# Side-chain swaps in an antibody Fv against ZapA

Target, the bacterial cell division protein ZapA: MAEKSFKVTIGGVEYKLTGDNEDLLRQAASEVDTHFSQIREQYSVSVSVNTLSVLSALNIAENKIKSDEKRKSDNEYLKTELNRMCDTLEQALK

Starting Fv, with VH and VL each numbered sequentially: VH: QVQLVQSGAEVKKPGASVKVSCKASGYTFTDYSMGWFRQAPGQGLEWIGDIEPEEGNINYNEIFKGKATMTADTSTNTAYMELSSLRSEDTAVYYCSRIDPEVEFDYWGQGTLVTVSS VL: DIQMTQRPDSLSASVGDRVTMSCKSSQSLYNDFRRNYQPTWYQQKPGQPPKLLIYWASKRASGVPDRFSGSGSGTDFTFTISSLQPEDIATYYCQNSRYRPLTFGQGTKVEIK

This is the structural model for those sequences.
């Protein structure tokens, strides 16, 4: 089965994408476009698409790293609290 | 070396148009935007606008909207700025300047004198 | 529009003197993205285009001698030539690089006594 082809607009430029999850790719494209707009607004002058692309990618990569660190921290906290709950239940059943 | 060479001086009558060119060399033209400024005799600088040469994103100073038109030709590495409906108060030296994303206006053309007289 | 006001309009000093001029903006020039203020300083000699000296309030552009420096925050910015040289005779401009329209001060003309 051939993958679907569809168009998205990022930073005023249209791209033709293919993939098996159109909704996810449209959501990703929208997120990238948001970063383009936010970064462009911080410049008082015109800036090349190449520069905006690199800065947008860096911003997204930074957010991913922070999210991964937060997830690891949250998982460790949950593991600790679940162990405490198990201990409390064991004492109550005894 | 980075170099911006502008077209020669122009003498125009009121109501005419003028198109100033700025030919870039020594760098990848599409990696940098180009700004335009003017400076009337004995006066300070005035920002006209800037253009991104590949996708054509443009910022105009509001007072030059409808008067100035900026374009870029990536095949000849040349930026252009056209002024329409010239008046005597448009007499000035016009400059192009390359825009680095961090430093901004890092290299300047030599200037083009446009004289508008009746 | 942000008004940039320079002082003094002109000054005269001897070779070797420390020269200081100010630039005041009508609004803060702080950029949250850059985490810095965005006044820019230029040197312009007669018959020449402007030359970039200082950006982001205090950073020297490539190739600019270290006798040129900038400082300041908020709306108040200062440009200093630590030891004036004969080749520093010029008009110096500050520029708002933070907000459109980009605006310039009226300039400070520096002469040798």
């Amino acid at each position: 089965m051939a993958e679907k082809s569809f168009k998205v607009t990022i930073g005023g430029v249209e791209y033709k994408l293919t993939g098996d999850n159109e909704d996810l790719l449209r959501q990703a494209a929208s997120e990238v476009d948001t970063h383009f707009s936010q970064i462009r607004e911080q410049y008082s002058v015109s800036v090349s698409v190449n520069t905006l692309s690199v800065l947008s990618a860096l911003n997204i990569a930074e957010n991913k790293i922070k999210s991964d660190e937060k997830r690891k921290s949250d998982n460790e906290y949950l593991k600790t609290e679940l162990n405490r709950m198990c201990d409390t239940l064991e004492q109550a059943l005894k | 070396q980075v170099q911006l060479v502008q077209s020669g001086a122009e003498v125009k009558k009121p109501g005419a148009s003028v198109k100033v060119s700025c030919k870039a060399s020594g760098y990848t033209f599409t990696d940098y935007s180009m700004g335009w400024f003017r400076q009337a005799p004995g006066q300070g600088l005035e920002w006209i606008g800037d253009i991104e040469p590949e996708e054509g994103n443009i910022n105009y100073n509001e007072i030059f909207k409808g008067k100035a038109t900026m374009t870029a030709d990536t095949s000849t590495n040349t930026a252009y700025m056209e002024l329409s409906s010239l008046r005597s108060e448009d007499t000035a030296v016009y400059y192009c300047s390359r825009i680095d994303p961090e430093v901004e206006f890092d290299y300047w053309g030599q200037g083009t004198l446009v004289t508008v007289s009746s | 529009d942000i008004q940039m006001t320079q002082r003094p309009d002109s000054l005269s000093a001897s070779v070797g003197d420390r020269v200081t001029m100010s630039c005041k903006s009508s609004q803060s020039l702080y950029n949250d993205f850059r985490r810095n203020y965005q006044p820019t300083w230029y040197q312009q000699k007669p018959g020449q285009p402007p030359k970039l000296l200082i950006y982001w309030a205090s950073k020297r552009a490539s190739g600019v001698p270290d006798r040129f420096s900038g400082s300041g925050s908020g709306t108040d910015f200062t440009f200093t030539i630590s030891s004036l040289q004969p080749e520093d005779i010029a008009t110096y401009y500050c520029q708002n690089s933070r907000y459109r329209p980009l605006t310039f001060g009226q300039g400070t003309k520096v002469e040798i006594k």

All structures and binding outcomes here come from computation, not measurement.

## The VH loops

Suppose VH N57D, I58Y, N59D and F105W were present. Would the Fv become a poorer binder of ZapA?

Prediction: Yes, a far poorer one. In the starting design, VH Asn59 hydrogen-bonds to target Ser46 and VH Phe105 rests against target Val45, while VH Asn57 and Ile58 only graze ZapA. The candidate cannot be placed reliably on the target, so contacts cannot show which swap is responsible. The starting Fv remains the working design.

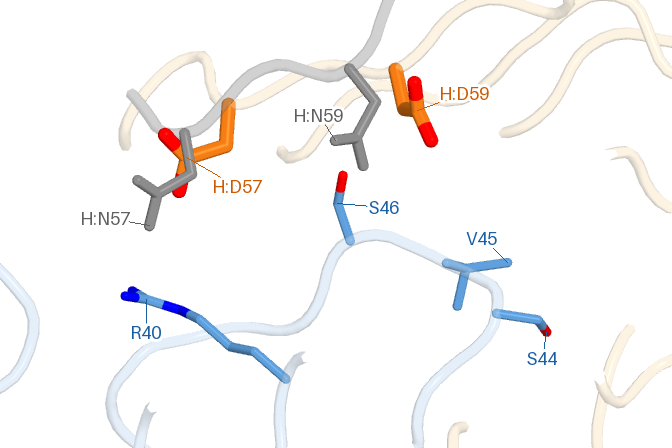
VH N57D and N59D near target Arg40, Ser44, Val45 and Ser46, with old side chains gray, new ones orange and target residues blue. The close-ups each come from a single predicted structure, whose polar contacts are dashed; the text goes by what most predictions agree on, which may be fewer bonds.

Statement: VH E55S, N57Y and P101L would impair recognition of ZapA. True?

Prediction: Not true; recognition would improve greatly. In CDR-H3, VH Pro101 meets target Thr51, whereas leucine also reaches Tyr43 and Val47. In CDR-H2, VH Tyr57 lies against target Arg40, which asparagine only brushes. VH Ser55 gives up glutamate's packing against target Val13 and Val49, but VH Glu54 picks up Val49. Broader coverage by leucine and the aromatic ring may explain the gain, though neither is tested alone. All three swaps enter the working design.

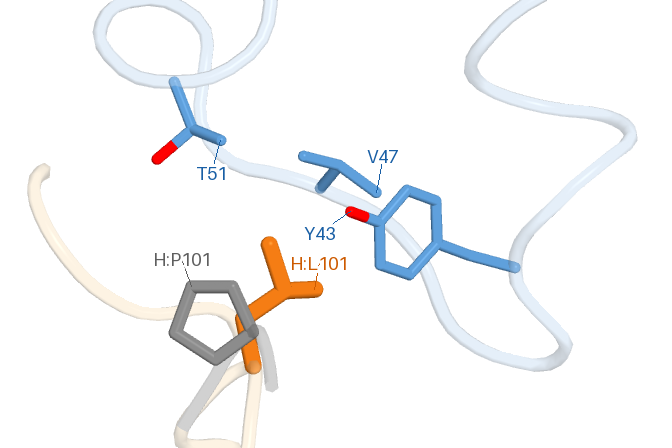
VH P101L beside target Tyr43, Val47 and Thr51.

## Around target Ser44, Val45 and Ser46

Would you expect VH D50E with VL R34L, R98P and Y99S to loosen the Fv's hold?

Prediction: Yes, it loosens sharply. VH Asp50 touches target Val45 and hydrogen-bonds to both the backbone and side chain of Ser46. VL Arg34 leans on target Tyr43, while VL Arg98 and Tyr99 skim target Ser44. Glutamate's extra length could upset those bonds, or proline could reshape CDR-L3, but no dependable pose emerges to support either idea. The working design stands.

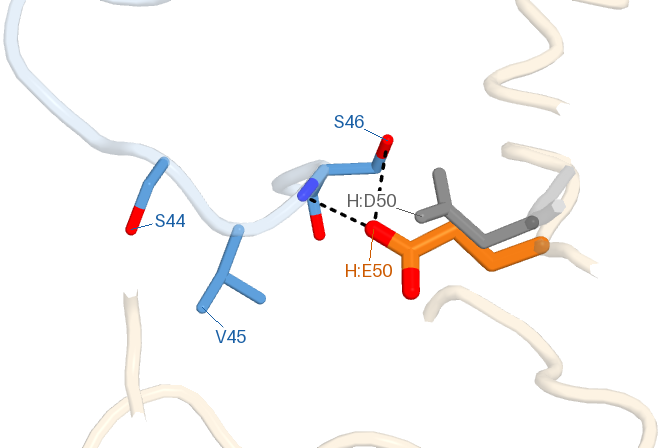
VH D50E beside target Ser44, Val45 and Ser46.

Suppose VH S33H were present with VL F33W and Y99I. Would this be a poorer binder?

Prediction: Yes, much poorer. VH Ser33, in CDR-H1, hydrogen-bonds to the backbone and hydroxyl of target Ser46. VL Phe33 covers target Gln42 and Tyr43, and VL Tyr99 is peripheral. Histidine may be too bulky for the serine's place, although the candidate's binding geometry is too uncertain to confirm this. The swaps are dropped.

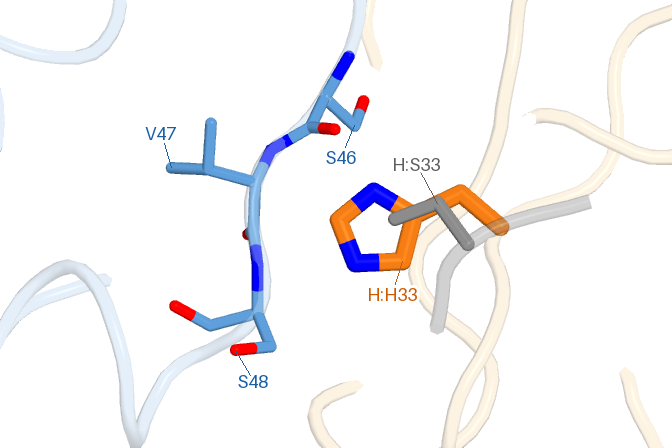
VH S33H beside target Ser46, Val47 and Ser48.

Statement: VH I99V and E104M with VL F33N and S97V would impair recognition. True?

Prediction: Not true; recognition would improve. VH Met104 settles against target Val45, which glutamate hardly reaches, and VH Val99 keeps isoleucine's contact there, though VH Phe105 draws away. An uncharged, greasy neighbour plausibly suits that valine, but the credit belongs to the set. VL Val97 retains the bond to target Ser44, made through its own backbone. VL Asn33 loses phenylalanine's contacts and VL Arg34 leaves target Tyr43, which VL Arg35 and Tyr37 now cover. All four swaps join the working design.

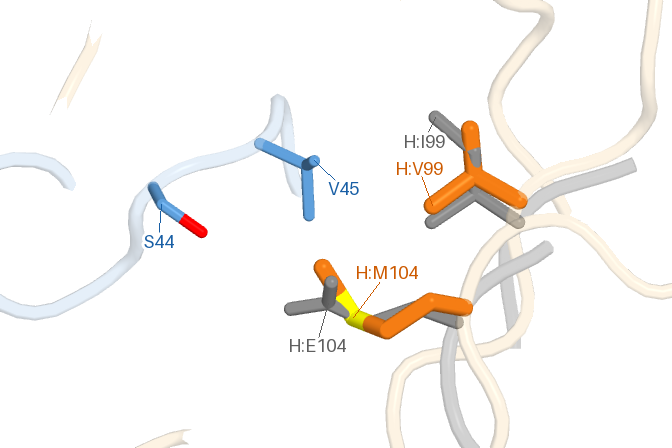
VH E104M and I99V near target Ser44 and Val45.

Would you expect VH D50L, I51V and Y57E to loosen the hold on ZapA?

Prediction: Yes, severely. VH Leu50 still touches target Val45, but its hydrocarbon side chain cannot replace aspartate's bonds to Ser46. VH Ser33 and Glu52 each lose a bond to that serine too, while VH Asn59 gains one. VH Glu57 adds a salt bridge to target Arg40, and VH position 51 loses a marginal contact. The disrupted polar network probably outweighs the new charge pair, and nothing is kept.

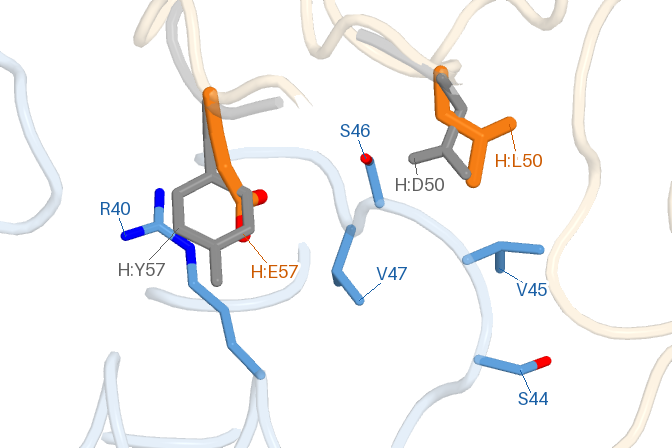
VH D50L and Y57E near target Arg40 and Ser44 through Val47.

Suppose VH E52N and N59S were present with VL R35W. Would binding be poorer?

Prediction: Yes, far poorer. VH Glu52 lies against target Ser48 and bonds through its backbone to Ser46; asparagine merely skims this stretch. VH Ser59 gains bonds to target Ser46, and VL Trp35 adds one to target Tyr43, but VH Ser33 loses its bond to the Ser46 hydroxyl. The arrangement of bonds may matter more than their abundance. The working design is unchanged.

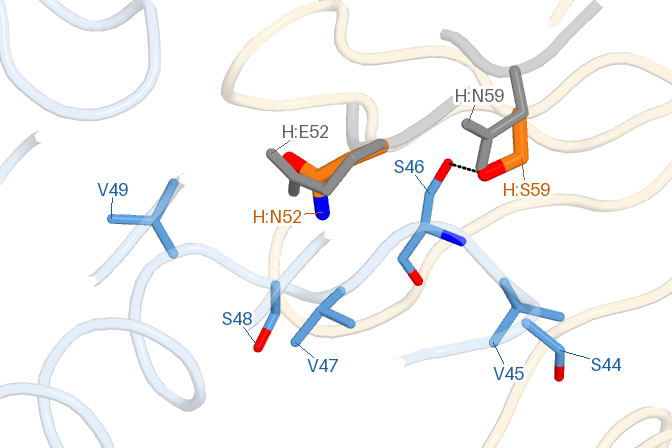
VH E52N and N59S along target Ser44 through Val49.

Statement: VH T30N and N59Q with VL V97I and L102N would impair recognition. True?

Prediction: True, recognition would be impaired. VH Gln59 bonds to the backbone of target Val45, and VL Asn102 to target Ser44, where their predecessors make only faint contact. VH position 30 and VL position 97 behave as before. However, VH Ser33 and Glu52 each lose a bond to target Ser46, and VL Tyr37 leaves target Tyr43, possibly cancelling the gains. The candidate is set aside.

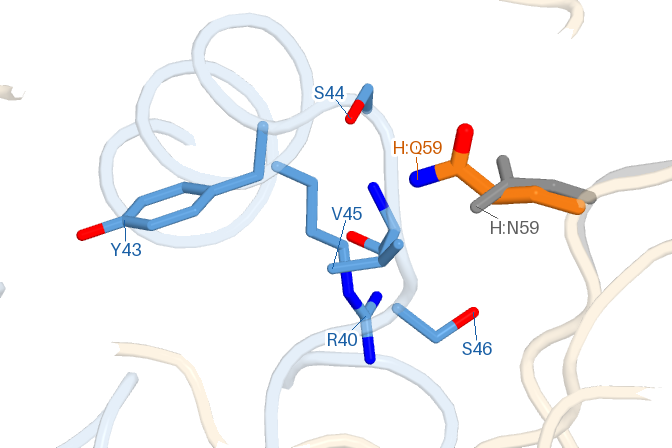
VH N59Q near target Arg40 and Tyr43 through Ser46.

Would you expect VH E52D, S55I and F105Y to loosen the Fv's grip?

Prediction: Yes, it loosens greatly. The shorter VH Asp52 still meets target Ser48, but bonds to the Val49 backbone instead of Ser46. VH Ile55 fits against target Val13 and Val49, which serine only grazes, and VH position 105 stays marginal. Bonds around target Ser46 rearrange, with VH Asp50 and Asn59 gaining and VH Ser33 losing, which may explain the decline. None of these swaps carries forward.

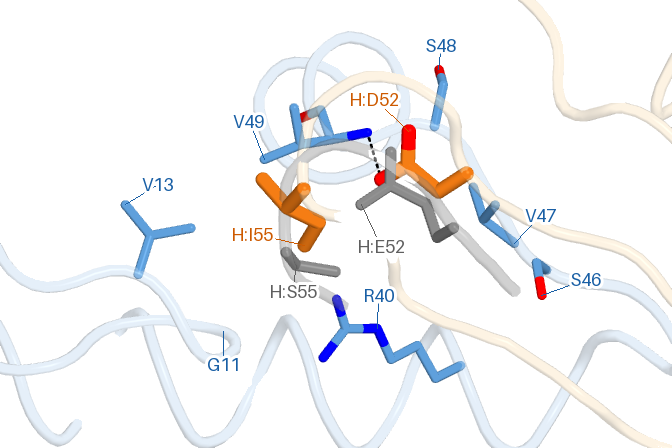
VH E52D and S55I near target Val13, Ser46, Ser48 and Val49.

Suppose VH S33Y and L101I were present with VL R98H and Y99L. Would the Fv bind more poorly?

Prediction: Yes, much more poorly. The swaps replace VH Ser33, a partner of target Ser46, and VH Leu101, which covers target Tyr43 and Val47. Both VL residues only brush target Ser44. No trustworthy complex results, so crowding by a ring at VH position 33, as with histidine, remains a conjecture. The working design stays.

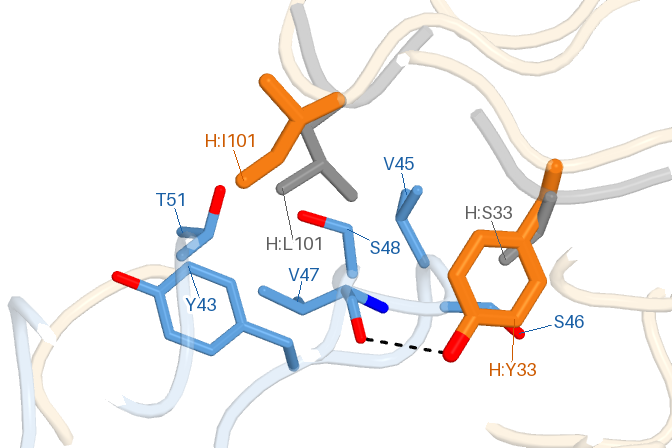
VH S33Y and L101I near target Tyr43, Ser46, Val47 and Thr51.

## CDR-H2 and the target surface from Arg40 to Val49

Statement: VH Y57N with VL Y37N, Y99F and R100Q would impair recognition. True?

Prediction: True, recognition would suffer. VH Asn57 keeps contact with target Arg40 and bonds to Ser46, while VH Ser33 and Glu52 each lose a bond there. Target Tyr43 loses packing from VL Tyr37 and Arg35, though VL Arg34 returns. VL Gln100 bonds to the backbone of target Ser44 but, unlike the longer arginine, misses Tyr43. VL position 99 stays peripheral. Reduced support for target Tyr43 may contribute, and the swaps are dropped.

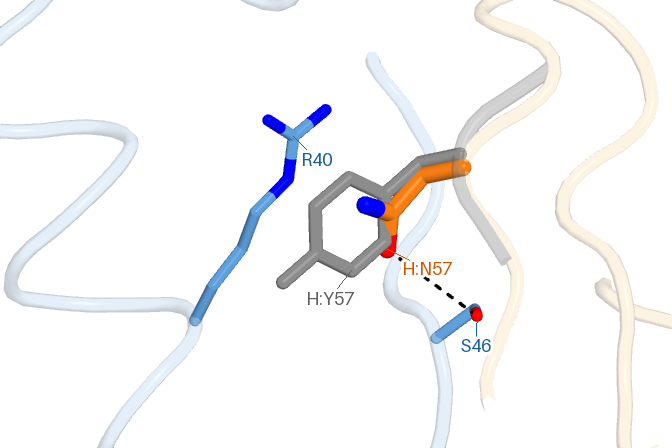
VH Y57N beside target Arg40 and Ser46.

Would you expect VH S33G, S55D and Y57T with VL R98K to loosen the hold?

Prediction: Yes, by a wide margin. Lacking a side chain, VH Gly33 loses serine's contacts with target Ser46. VH Thr57 touches that serine instead of target Arg40, VH Asp55 gains contacts with target Ser48 and Val49, and VL position 98 remains marginal. Alongside the histidine and tyrosine candidates, this suggests VH position 33 benefits from a hydroxyl as well as small size. Nothing is retained.

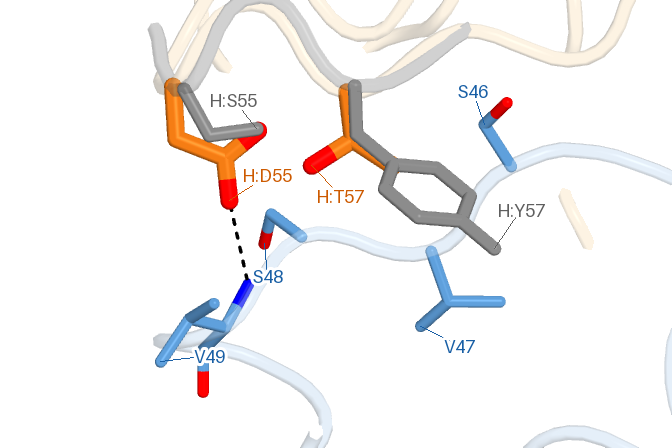
VH S55D and Y57T near target Ser46 through Val49, with the old binder overlaid on the new pose.

Suppose VH E52W and Y57E were present with VL Y99F. Would this make a poorer binder?

Prediction: Yes, a far poorer one. VH Trp52 spreads across target Ser46, Val47 and Ser48 without glutamate's backbone bond, and VH Ser33 loses its bonds and packing with Ser46, perhaps displaced by the large ring. VL Phe99 makes no lasting contact. New salt bridges, from VH Glu57 to target Arg40 and VL Arg34 to target Glu62, do not rescue the candidate. The working design stands.

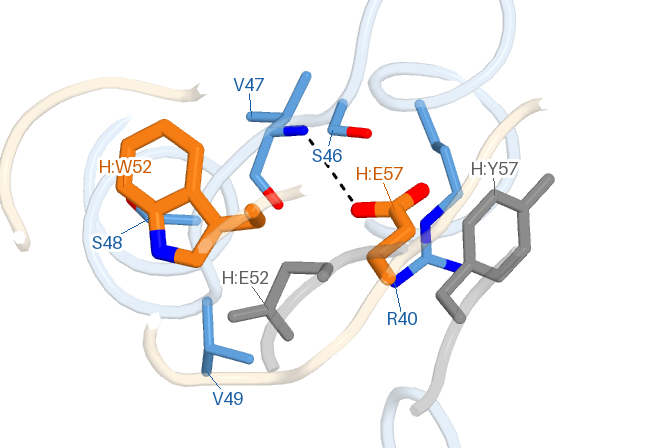
VH E52W and Y57E near target Arg40 and Ser46 through Val49.

Statement: VH S55E and Y57N with VL R34Q and V97S would impair recognition. True?

Prediction: True, and severely. VH Glu55 regains target Val13, VH Asn57 touches target Arg40 and bonds to Ser46, and VL Gln34 bonds to the backbone of target Gln42. VL Ser97 preserves the bond to target Ser44. Meanwhile VH Glu54 leaves target Val49, and VH Ser33 and Glu52 each lose a bond to target Ser46, a plausible cost. This partial return to the starting sequence is discarded.

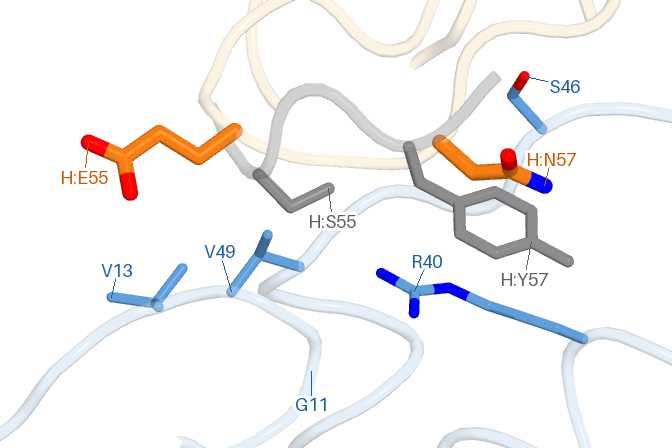
VH S55E and Y57N near target Gly11, Val13, Arg40, Ser46 and Val49.

Would you expect VH E52H, Y57H and M104F to loosen the hold on ZapA?

Prediction: Yes, it loosens greatly. Yet VH His52 keeps the backbone bond to target Ser46 and broadens its packing, VH His57 still meets target Arg40, and VH Phe104 takes methionine's place against target Val45. The contacts do not explain this loss. The swaps are not adopted.

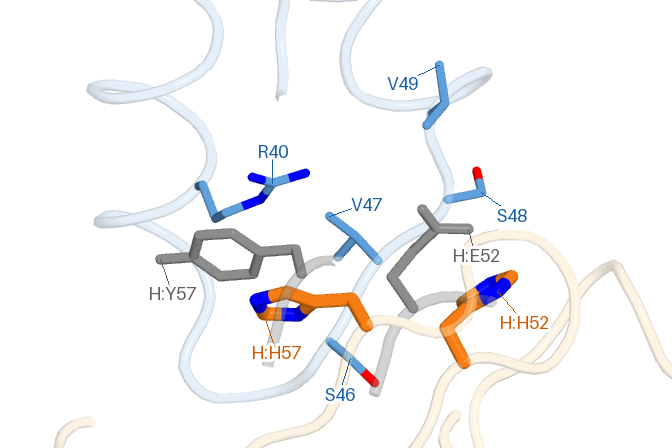
VH E52H and Y57H near target Arg40 and Ser46 through Val49.

## The whole interface

The best design carries VH E55S, N57Y, I99V, P101L and E104M with VL F33N and S97V. It is predicted to bind far better than the starting Fv, with moderate confidence in the modelled interface.

Its sequence: VH: QVQLVQSGAEVKKPGASVKVSCKASGYTFTDYSMGWFRQAPGQGLEWIGDIEPESGYINYNEIFKGKATMTADTSTNTAYMELSSLRSEDTAVYYCSRVDLEVMFDYWGQGTLVTVSS VL: DIQMTQRPDSLSASVGDRVTMSCKSSQSLYNDNRRNYQPTWYQQKPGQPPKLLIYWASKRASGVPDRFSGSGSGTDFTFTISSLQPEDIATYYCQNVRYRPLTFGQGTKVEIK

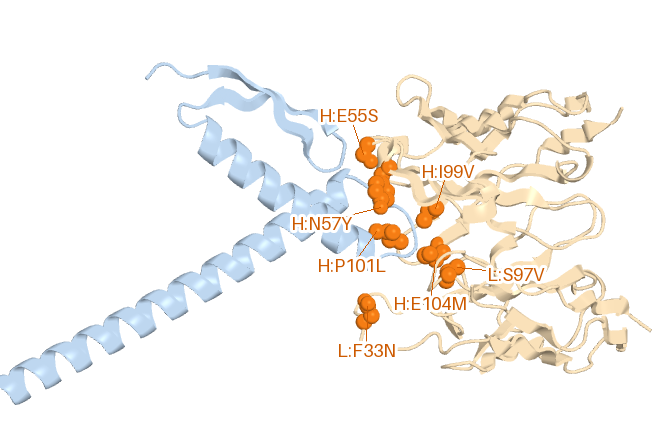
The final complex, with ZapA pale blue, the Fv pale orange and side chains that differ from the start as orange spheres.

What does ZapA want from a binder?

The predictions favor a precise polar setting for target Ser46: a small hydroxyl at VH Ser33, a short carboxylate at VH Asp50, and the backbone of VH Glu52. Around it they favor aliphatic side chains, with VH Val99 and Met104 against target Val45 and VH Leu101 against target Tyr43 and Val47. In CDR-H2, the preferred combination is aromatic VH Tyr57 on target Arg40, small VH Ser55, and VH Glu54 on target Val49. VL Arg35 and Tyr37 cover target Tyr43, the long VL Arg100 bonds to the target backbone at Tyr43 and Ser44, and the backbone of VL Val97 bonds to target Ser44.

The predictions disfavor candidates with rings or glycine at VH position 33, replacements for VH Asp50, Glu52 or Tyr57, or extra hydrogen bonds and salt bridges gained at the expense of the network around target Ser46. Because every swap comes with others, these preferences are inferences from combinations.